# Minibinder variants against an actinomycete nucleotidyl transferase domain

The target was a polymerase nucleotidyl transferase domain-containing protein from Actinomycetes.

Target sequence: MSVVTVESEALRDLLRAHRLVIDQLLHRYGATHPRLIGSVSRGDATAASDIDLMVDLLPGHGNPLFRVAGLSEELTEALGHRVDVVTPDLLRENVSLTALRDARPL

Starting binder: SRKEEAARIIARLSDDDKRRFGTIAAKGGQKQVDRSYAKLDEVAKDLRQQLIEMIEALEQLVAEQ

Computed backbone of the complex, before any changes:
């Protein structure tokens, strides 16, 4: 059993404080089912850690590579902290499986 | 030329994807270019060439700003 770092708690609080703008941006990009993954989800984030967010993408909303990159940039600007958005379909299988193990619904 | 190839890639995008591409360039800049190159290892192998072409186009657009 590990202790959740102060940095992880701070980043989780940041996400909660901005939930409305996060939902607005998710909707604009056709992104659904947001899950926190990686170090913030595990509770072992440090000062250097990004927020890693996994989403599903609705069909028919354009090129998925641009959607995840654009959403990453807009979330980063909105939160003032780096957010990397990923979707399982664009990742290597082993990367996707590892990320899903950590996943927590946002 | 790389400029001409970037223009060709951008011209084929939908209106929504052109807007997204412009947003990525304006908000992300060179940092987004560098980050995108660093992420290639995590991307599915069959998408990597498409991503490289998009990063090169993005890099050209950022350089023109």
């Amino acid at each position: 059993m590990s202790v959740v770092t102060v940095e992880s708690e701070a980043l989780r609080d940041l996400l909660r404080a901005h939930r409305l703008v996060i939902d607005q941006l998710l909707h604009r990009y056709g992104a659904t089912h947001p899950r926190l993954i990686g170090s913030v989800s595990r509770g072992d984030a440090t000062a250097a850690s990004d927020i890693d967010l996994m989403v599903d993408l609705l069909p028919g909303h354009g090129n998925p590579l641009f959607r995840v990159a654009g959403l990453s940039e807009e979330l980063t600007e909105a939160l003032g902290h780096r957010v990397d958005v990923v979707t399982p379909d664009l990742l290597r299988e082993n990367v996707s499986l590892t990320a899903l193990r950590d996943a927590r619904p946002l | 030329s790389r400029k001409e190839e970037a223009a060709r890639i951008i011209a084929r995008l939908s209106d929504d994807d052109k807007r997204r591409f412009g947003t990525i360039a304006a908000k992300g800049g060179q940092k987004q270019v560098d980050r995108s190159y660093a992420k290639l290892d995590e991307v599915a192998k069959d998408l990597r060439q498409q991503l490289i072409e998009m990063i090169e186009a993005l890099e050209q657009l950022v350089a023109e700003q």

All structures and binding outcomes here were computed predictions, not experimental measurements.

## 1. R35D, R48G

Scoring R35D with R48G suggested far poorer binding. The binder's R35 (helix 3) and R48 (helix 4) had sat near like charges, target R82 and R92, yet replacing them left no reliable pose. Lost packing between R35 and R82 may have contributed. The starting binder remained the current lead.

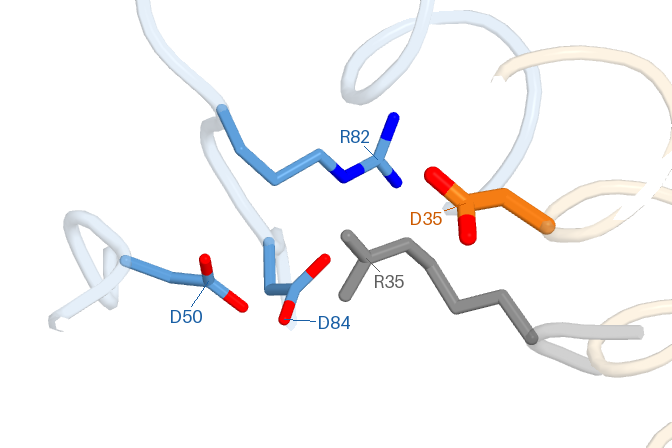
R35D overlaid on the earlier pose, with the old side chain gray, the new one orange and target D50, R82 and D84 blue. Only one of the repeated predictions is pictured each time, with dashes for its possible hydrogen bonds; the text follows the consensus of the predictions, so the two can differ.

## 2. A44L

A44L was predicted to make the binder stick far less tightly. This loop alanine had formed a backbone-to-backbone hydrogen bond with target L90. The candidate could not be placed confidently, perhaps because leucine was too bulky for so close an approach.

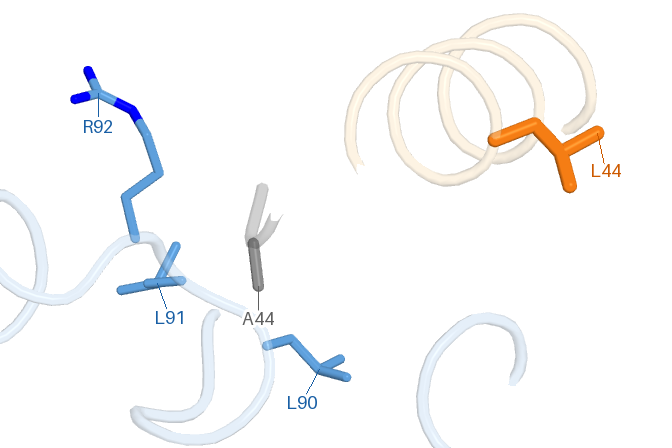
A44L overlaid on the earlier pose, beside target L90, L91 and R92.

## 3. R20E, A44I, L47V

Predicted binding after R20E, A44I and L47V deteriorated sharply. Binder R20 (helix 2) had touched target Y29, F66 and R67, while A44 and L47 (helix 4) had engaged target L90. No dependable pose emerged. Enlarging position 44 again accompanied a loss, although its share was unknown.

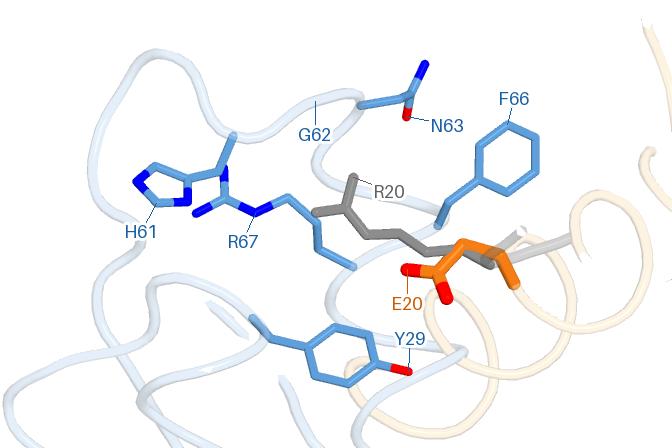
R20E overlaid on the earlier pose, near target Y29, H61, F66 and R67.

## 4. R20N

Modelling R20N suggested far better binding. Arginine had packed against target Y29, F66 and R67 and hydrogen-bonded to the H61 backbone, but held its positive charge close to that of R67. The smaller, neutral asparagine kept only the F66 contact, so relief of repulsion plausibly outweighed the lost interactions. Nearby packing also shifted, with binder D16 reaching H61 while L13 and D17 left F66. This candidate became the current lead.

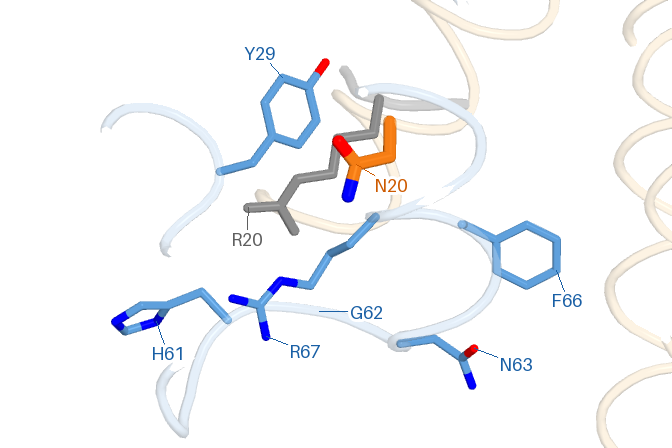
R20N among target Y29, H61, F66 and R67.

## 5. G28N, D41M, V43S

Together, G28N, D41M and V43S were expected to loosen binding greatly. Binder G28 (helix 2) had grazed target E73, D41 (helix 3) had made a backbone hydrogen bond to target R92, and loop residue V43 had brushed target L90 and R92. The new pose was uncertain, and no single cause could be identified.

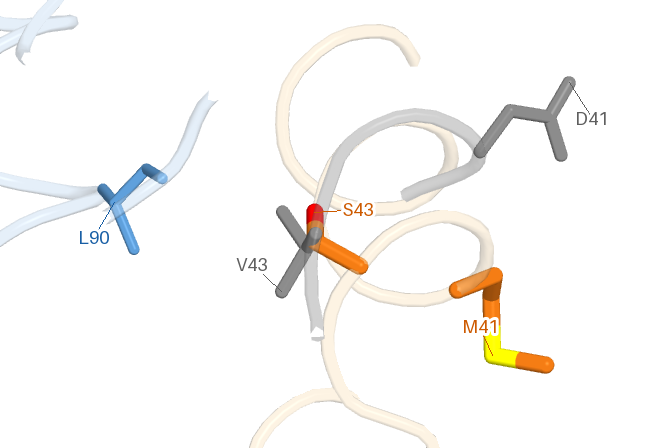
V43S and D41M with target L90.

## 6. G28K, R35A, R48Q

Computed binding after G28K, R35A and R48Q fell steeply. The edits added a long side chain near target E73 and removed the arginines beside target R82 and R92. As in candidate 1, replacing both arginines left no credible pose, despite eliminating like-charge pairs.

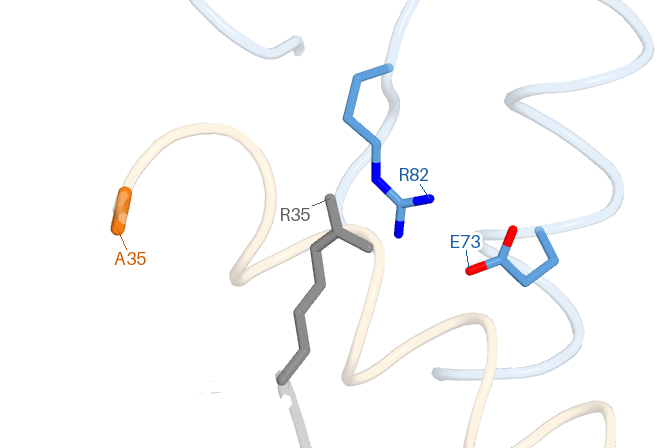
R35A overlaid on the earlier pose, near target E73 and R82.

## 7. T23H

Scoring T23H suggested much poorer binding. On helix 2, threonine had rested against target G70 and E74, whereas histidine touched only E74. On helix 3, binder Q32 lost its hydrogen bond to target E73, and K39 lost contact with target L65. The larger ring may have shifted how the helices sat.

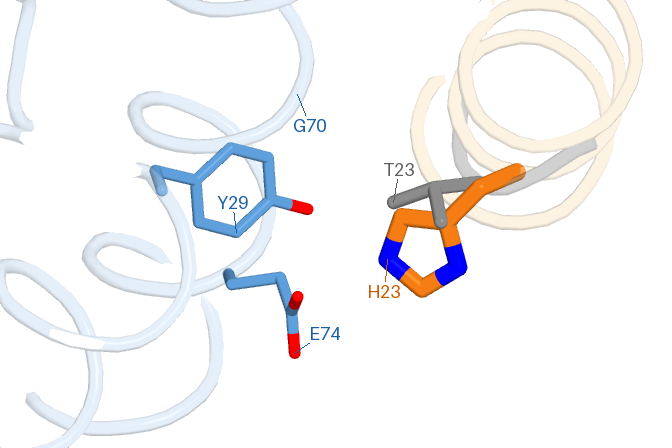
T23H beside target Y29, G70 and E74.

## 8. D16P, S36T, K39A

D16P, S36T and K39A were predicted to make the binder hold far less tightly. Binder K39 had formed a salt bridge with target D84 and a hydrogen bond to the V85 backbone, both beyond alanine's side chain. D16 had touched target H61, and S36 (helix 3) had skimmed target L65. No reliable pose remained, possibly reflecting the lost lysine bonds or proline's effect on helix 2.

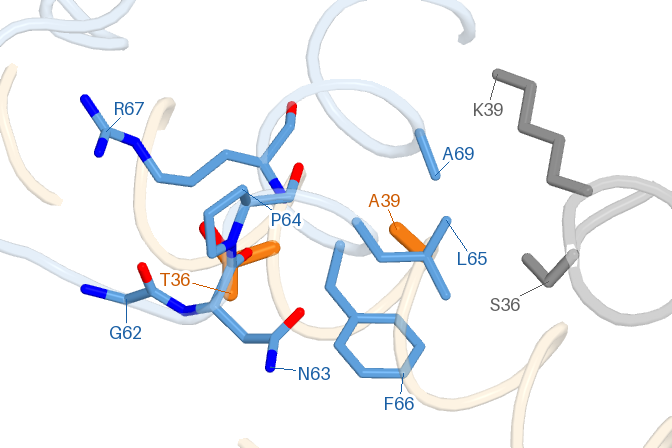
K39A and S36T overlaid on the earlier pose, with target residues including L65, F66 and A69.

## 9. D16Y, N20F, L58V

Modelled binding after D16Y, N20F and L58V deteriorated greatly. Binder D16 had met target H61, while N20 and L58 (helix 4) had both met target F66. Two new aromatic rings might have crowded this patch, but no trustworthy pose was available to check.

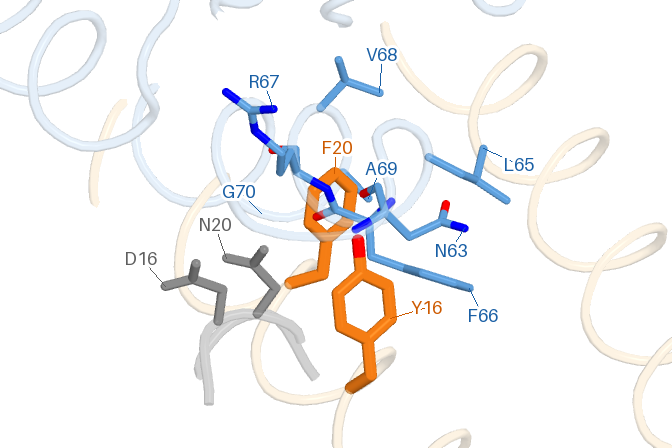
N20F and D16Y overlaid on the earlier pose, with target residues including N63, F66 and R67.

## 10. K27F

Evaluating K27F suggested far weaker predicted binding. This helix 2 lysine had packed against target E77 and formed a salt bridge with it. With phenylalanine the binder had no settled placement, consistent with this acidic patch favoring a positive partner.

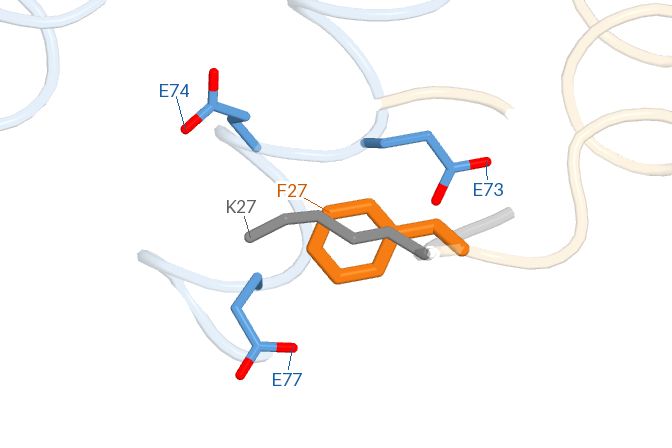
K27F with target E73, E74 and E77.

## 11. F21L

Put simply, F21L made the modelled binder stick much less tightly. The helix 2 phenylalanine had leaned on target F66, and leucine gave no dependable pose. The smaller, nonaromatic side chain probably covered F66 too poorly in this background.

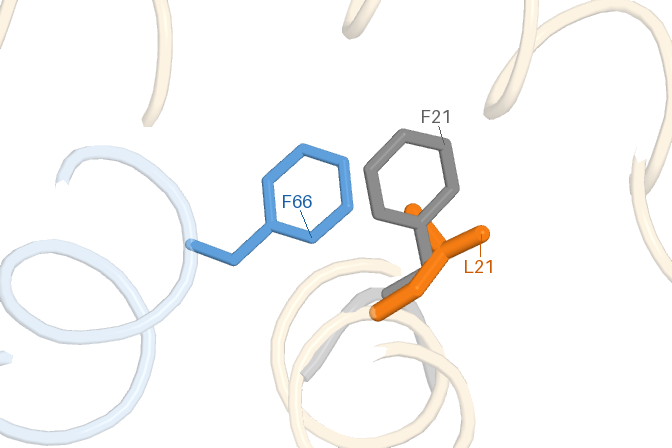
F21L beside target F66.

## 12. L51I

Predicted binding after L51I declined. Both side chains reached target L65 from helix 4, but binder T23 lost target G70, and Q32 lost target A69 and its hydrogen bond to E73. Other contacts formed at target F66 and G70, so the contacts did not clearly explain the decline.

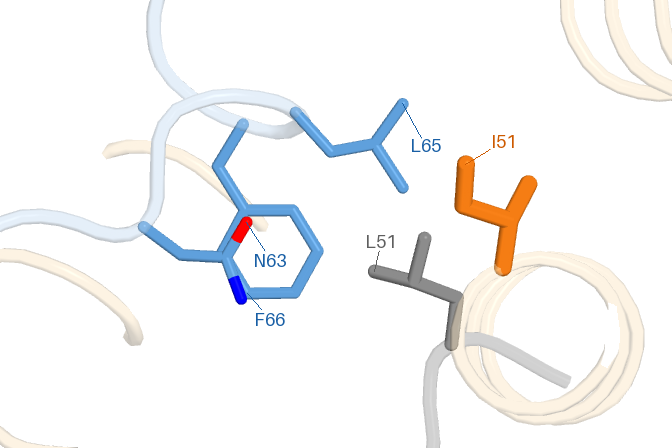
L51I near target N63, L65 and F66.

## 13. F21L, K39F

Scoring F21L with K39F suggested far better binding. Binder L21 kept contact with target F66. Position 39 gave up target L65 and its polar bonds to D84 and V85, and its new ring settled against target V86 and L91. Because F21L alone had fared badly, K39F evidently made the difference, probably by burying hydrophobic surface. Whether L21 helped alongside it was untested. Both edits joined R20N in the current lead.

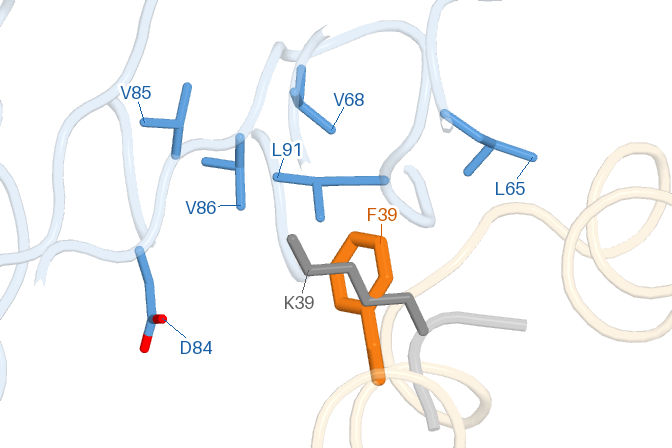
K39F among target L65, D84, V85, V86 and L91.

## 14. E42V, K45P

With E42V and K45P, the binder was expected to stick about as before. On helix 3, V42 retained glutamate's backbone hydrogen bond with target R92 and its contact with V95, and added L91. P45 (helix 4) only grazed R92, while binder L51 lost target L65. These small changes may have cancelled, and the current lead stayed.

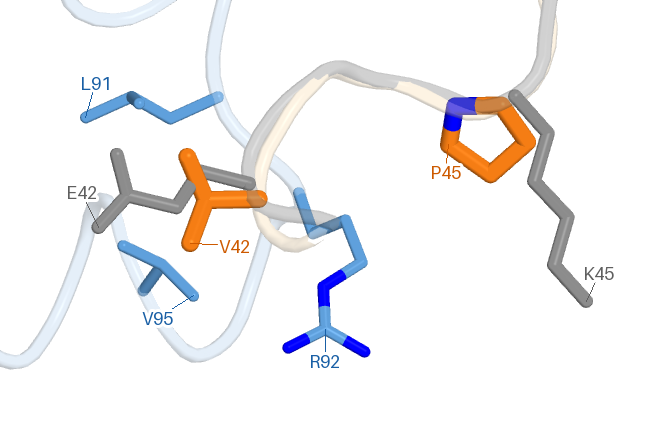
E42V and K45P with target L91, R92 and V95.

## 15. T23I

Computed binding after T23I dropped sharply. Threonine had contacted target E74, and isoleucine yielded no reliable pose. Together with T23H, this suggested that position 23 suited a small polar side chain.

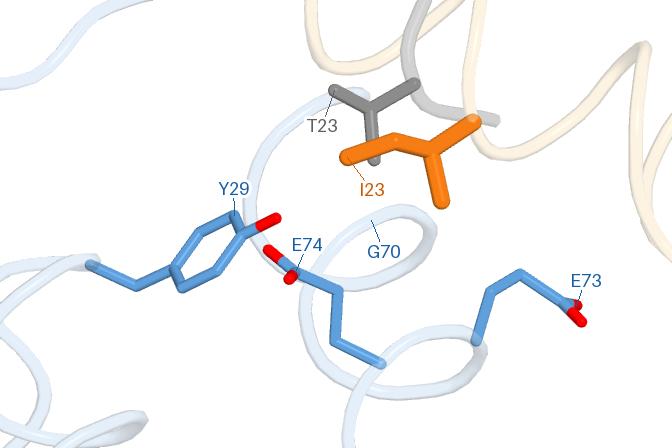
T23I near target Y29, G70, E73 and E74.

## 16. E42V, E56I

Modelling E42V with E56I suggested essentially unchanged binding. V42 again added target L91 and preserved the R92 backbone bond, which did not involve its side chain. Binder position 56 (helix 4) made no consistent target contact before or after. The candidate was not carried forward.

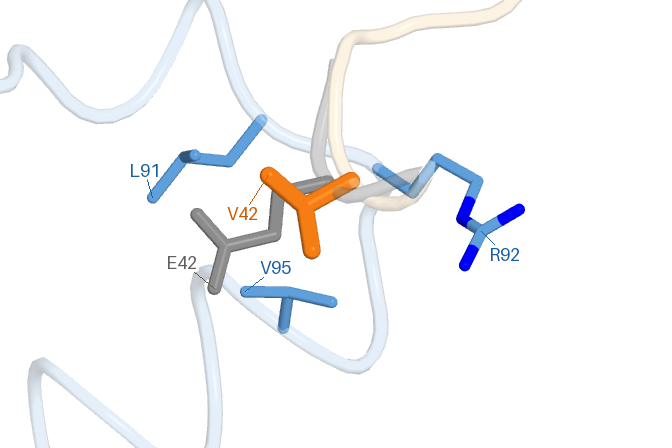
E42V beside target L91, R92 and V95.

## 17. N20D, A25P, E42V

N20D, A25P and E42V were predicted to make the binder stick far less tightly. No convincing pose formed, although E42V had been tolerated earlier. N20D placed a charge where asparagine had touched target F66. Binder A25 had no stable target contact, but proline there could have disrupted helix 2.

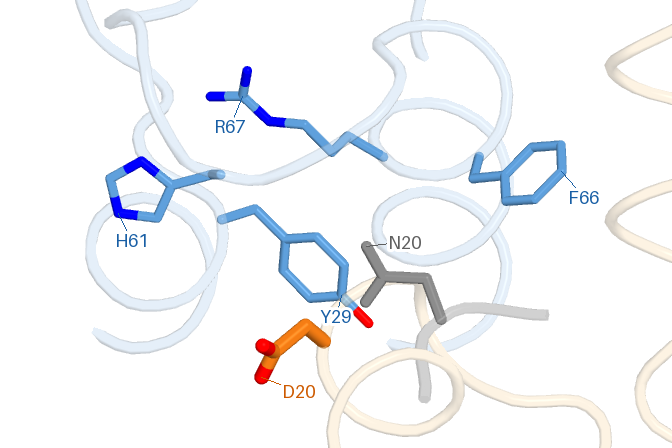
N20D overlaid on the earlier pose, near target Y29, H61, F66 and R67.

## 18. Q32A, K45P, E56I

Predicted binding after Q32A, K45P and E56I improved. Binder Q32 had packed against target E73, which alanine scarcely reached. P45 brushed target R92, I56 remained without steady contact, and binder L51 lost target L65. These contacts did not explain the gain, and no edit was tested alone. All three entered the current lead.

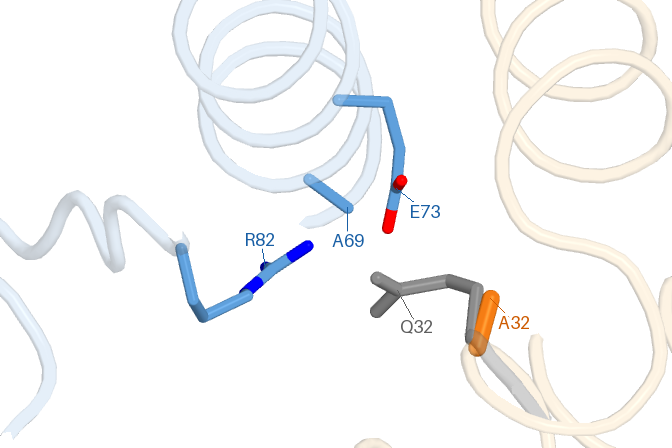
Q32A with target A69, E73 and R82.

## Best design and target preferences

Candidate 18 was best overall, with far better predicted binding than the starting binder. It carried R20N, F21L, Q32A, K39F, K45P and E56I.

Final binder: SRKEEAARIIARLSDDDKRNLGTIAAKGGQKAVDRSYAFLDEVAPDLRQQLIEMIIALEQLVAEQ

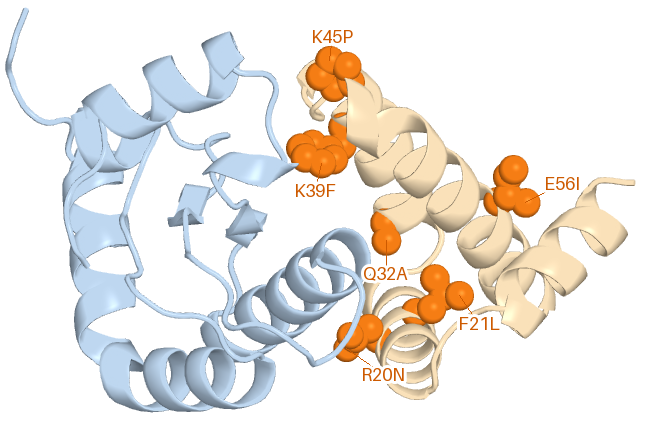
The final complex, with the target pale blue, the binder pale orange and side chains differing from the start as orange spheres.

The predictions favored hydrophobic cover of two target patches. Binder L13, L21, I24 and M54 surrounded target F66, while binder F39 and L47 met target L91 and L90. Beside the second patch, binder positions 41, 42 and 44 made backbone hydrogen bonds with target R92 and L90. Along helix 2, the predictions favored neutral asparagine at 20, small polar threonine at 23 and lysine at 27, opposite target E77.

They disfavored arginine at binder position 20 near target R67, larger side chains at 23 or 44, phenylalanine at 27, isoleucine at 51, and L21 without F39. Replacing both R35 and R48, or putting proline in helix 2, also accompanied large predicted losses, although only in combined edits.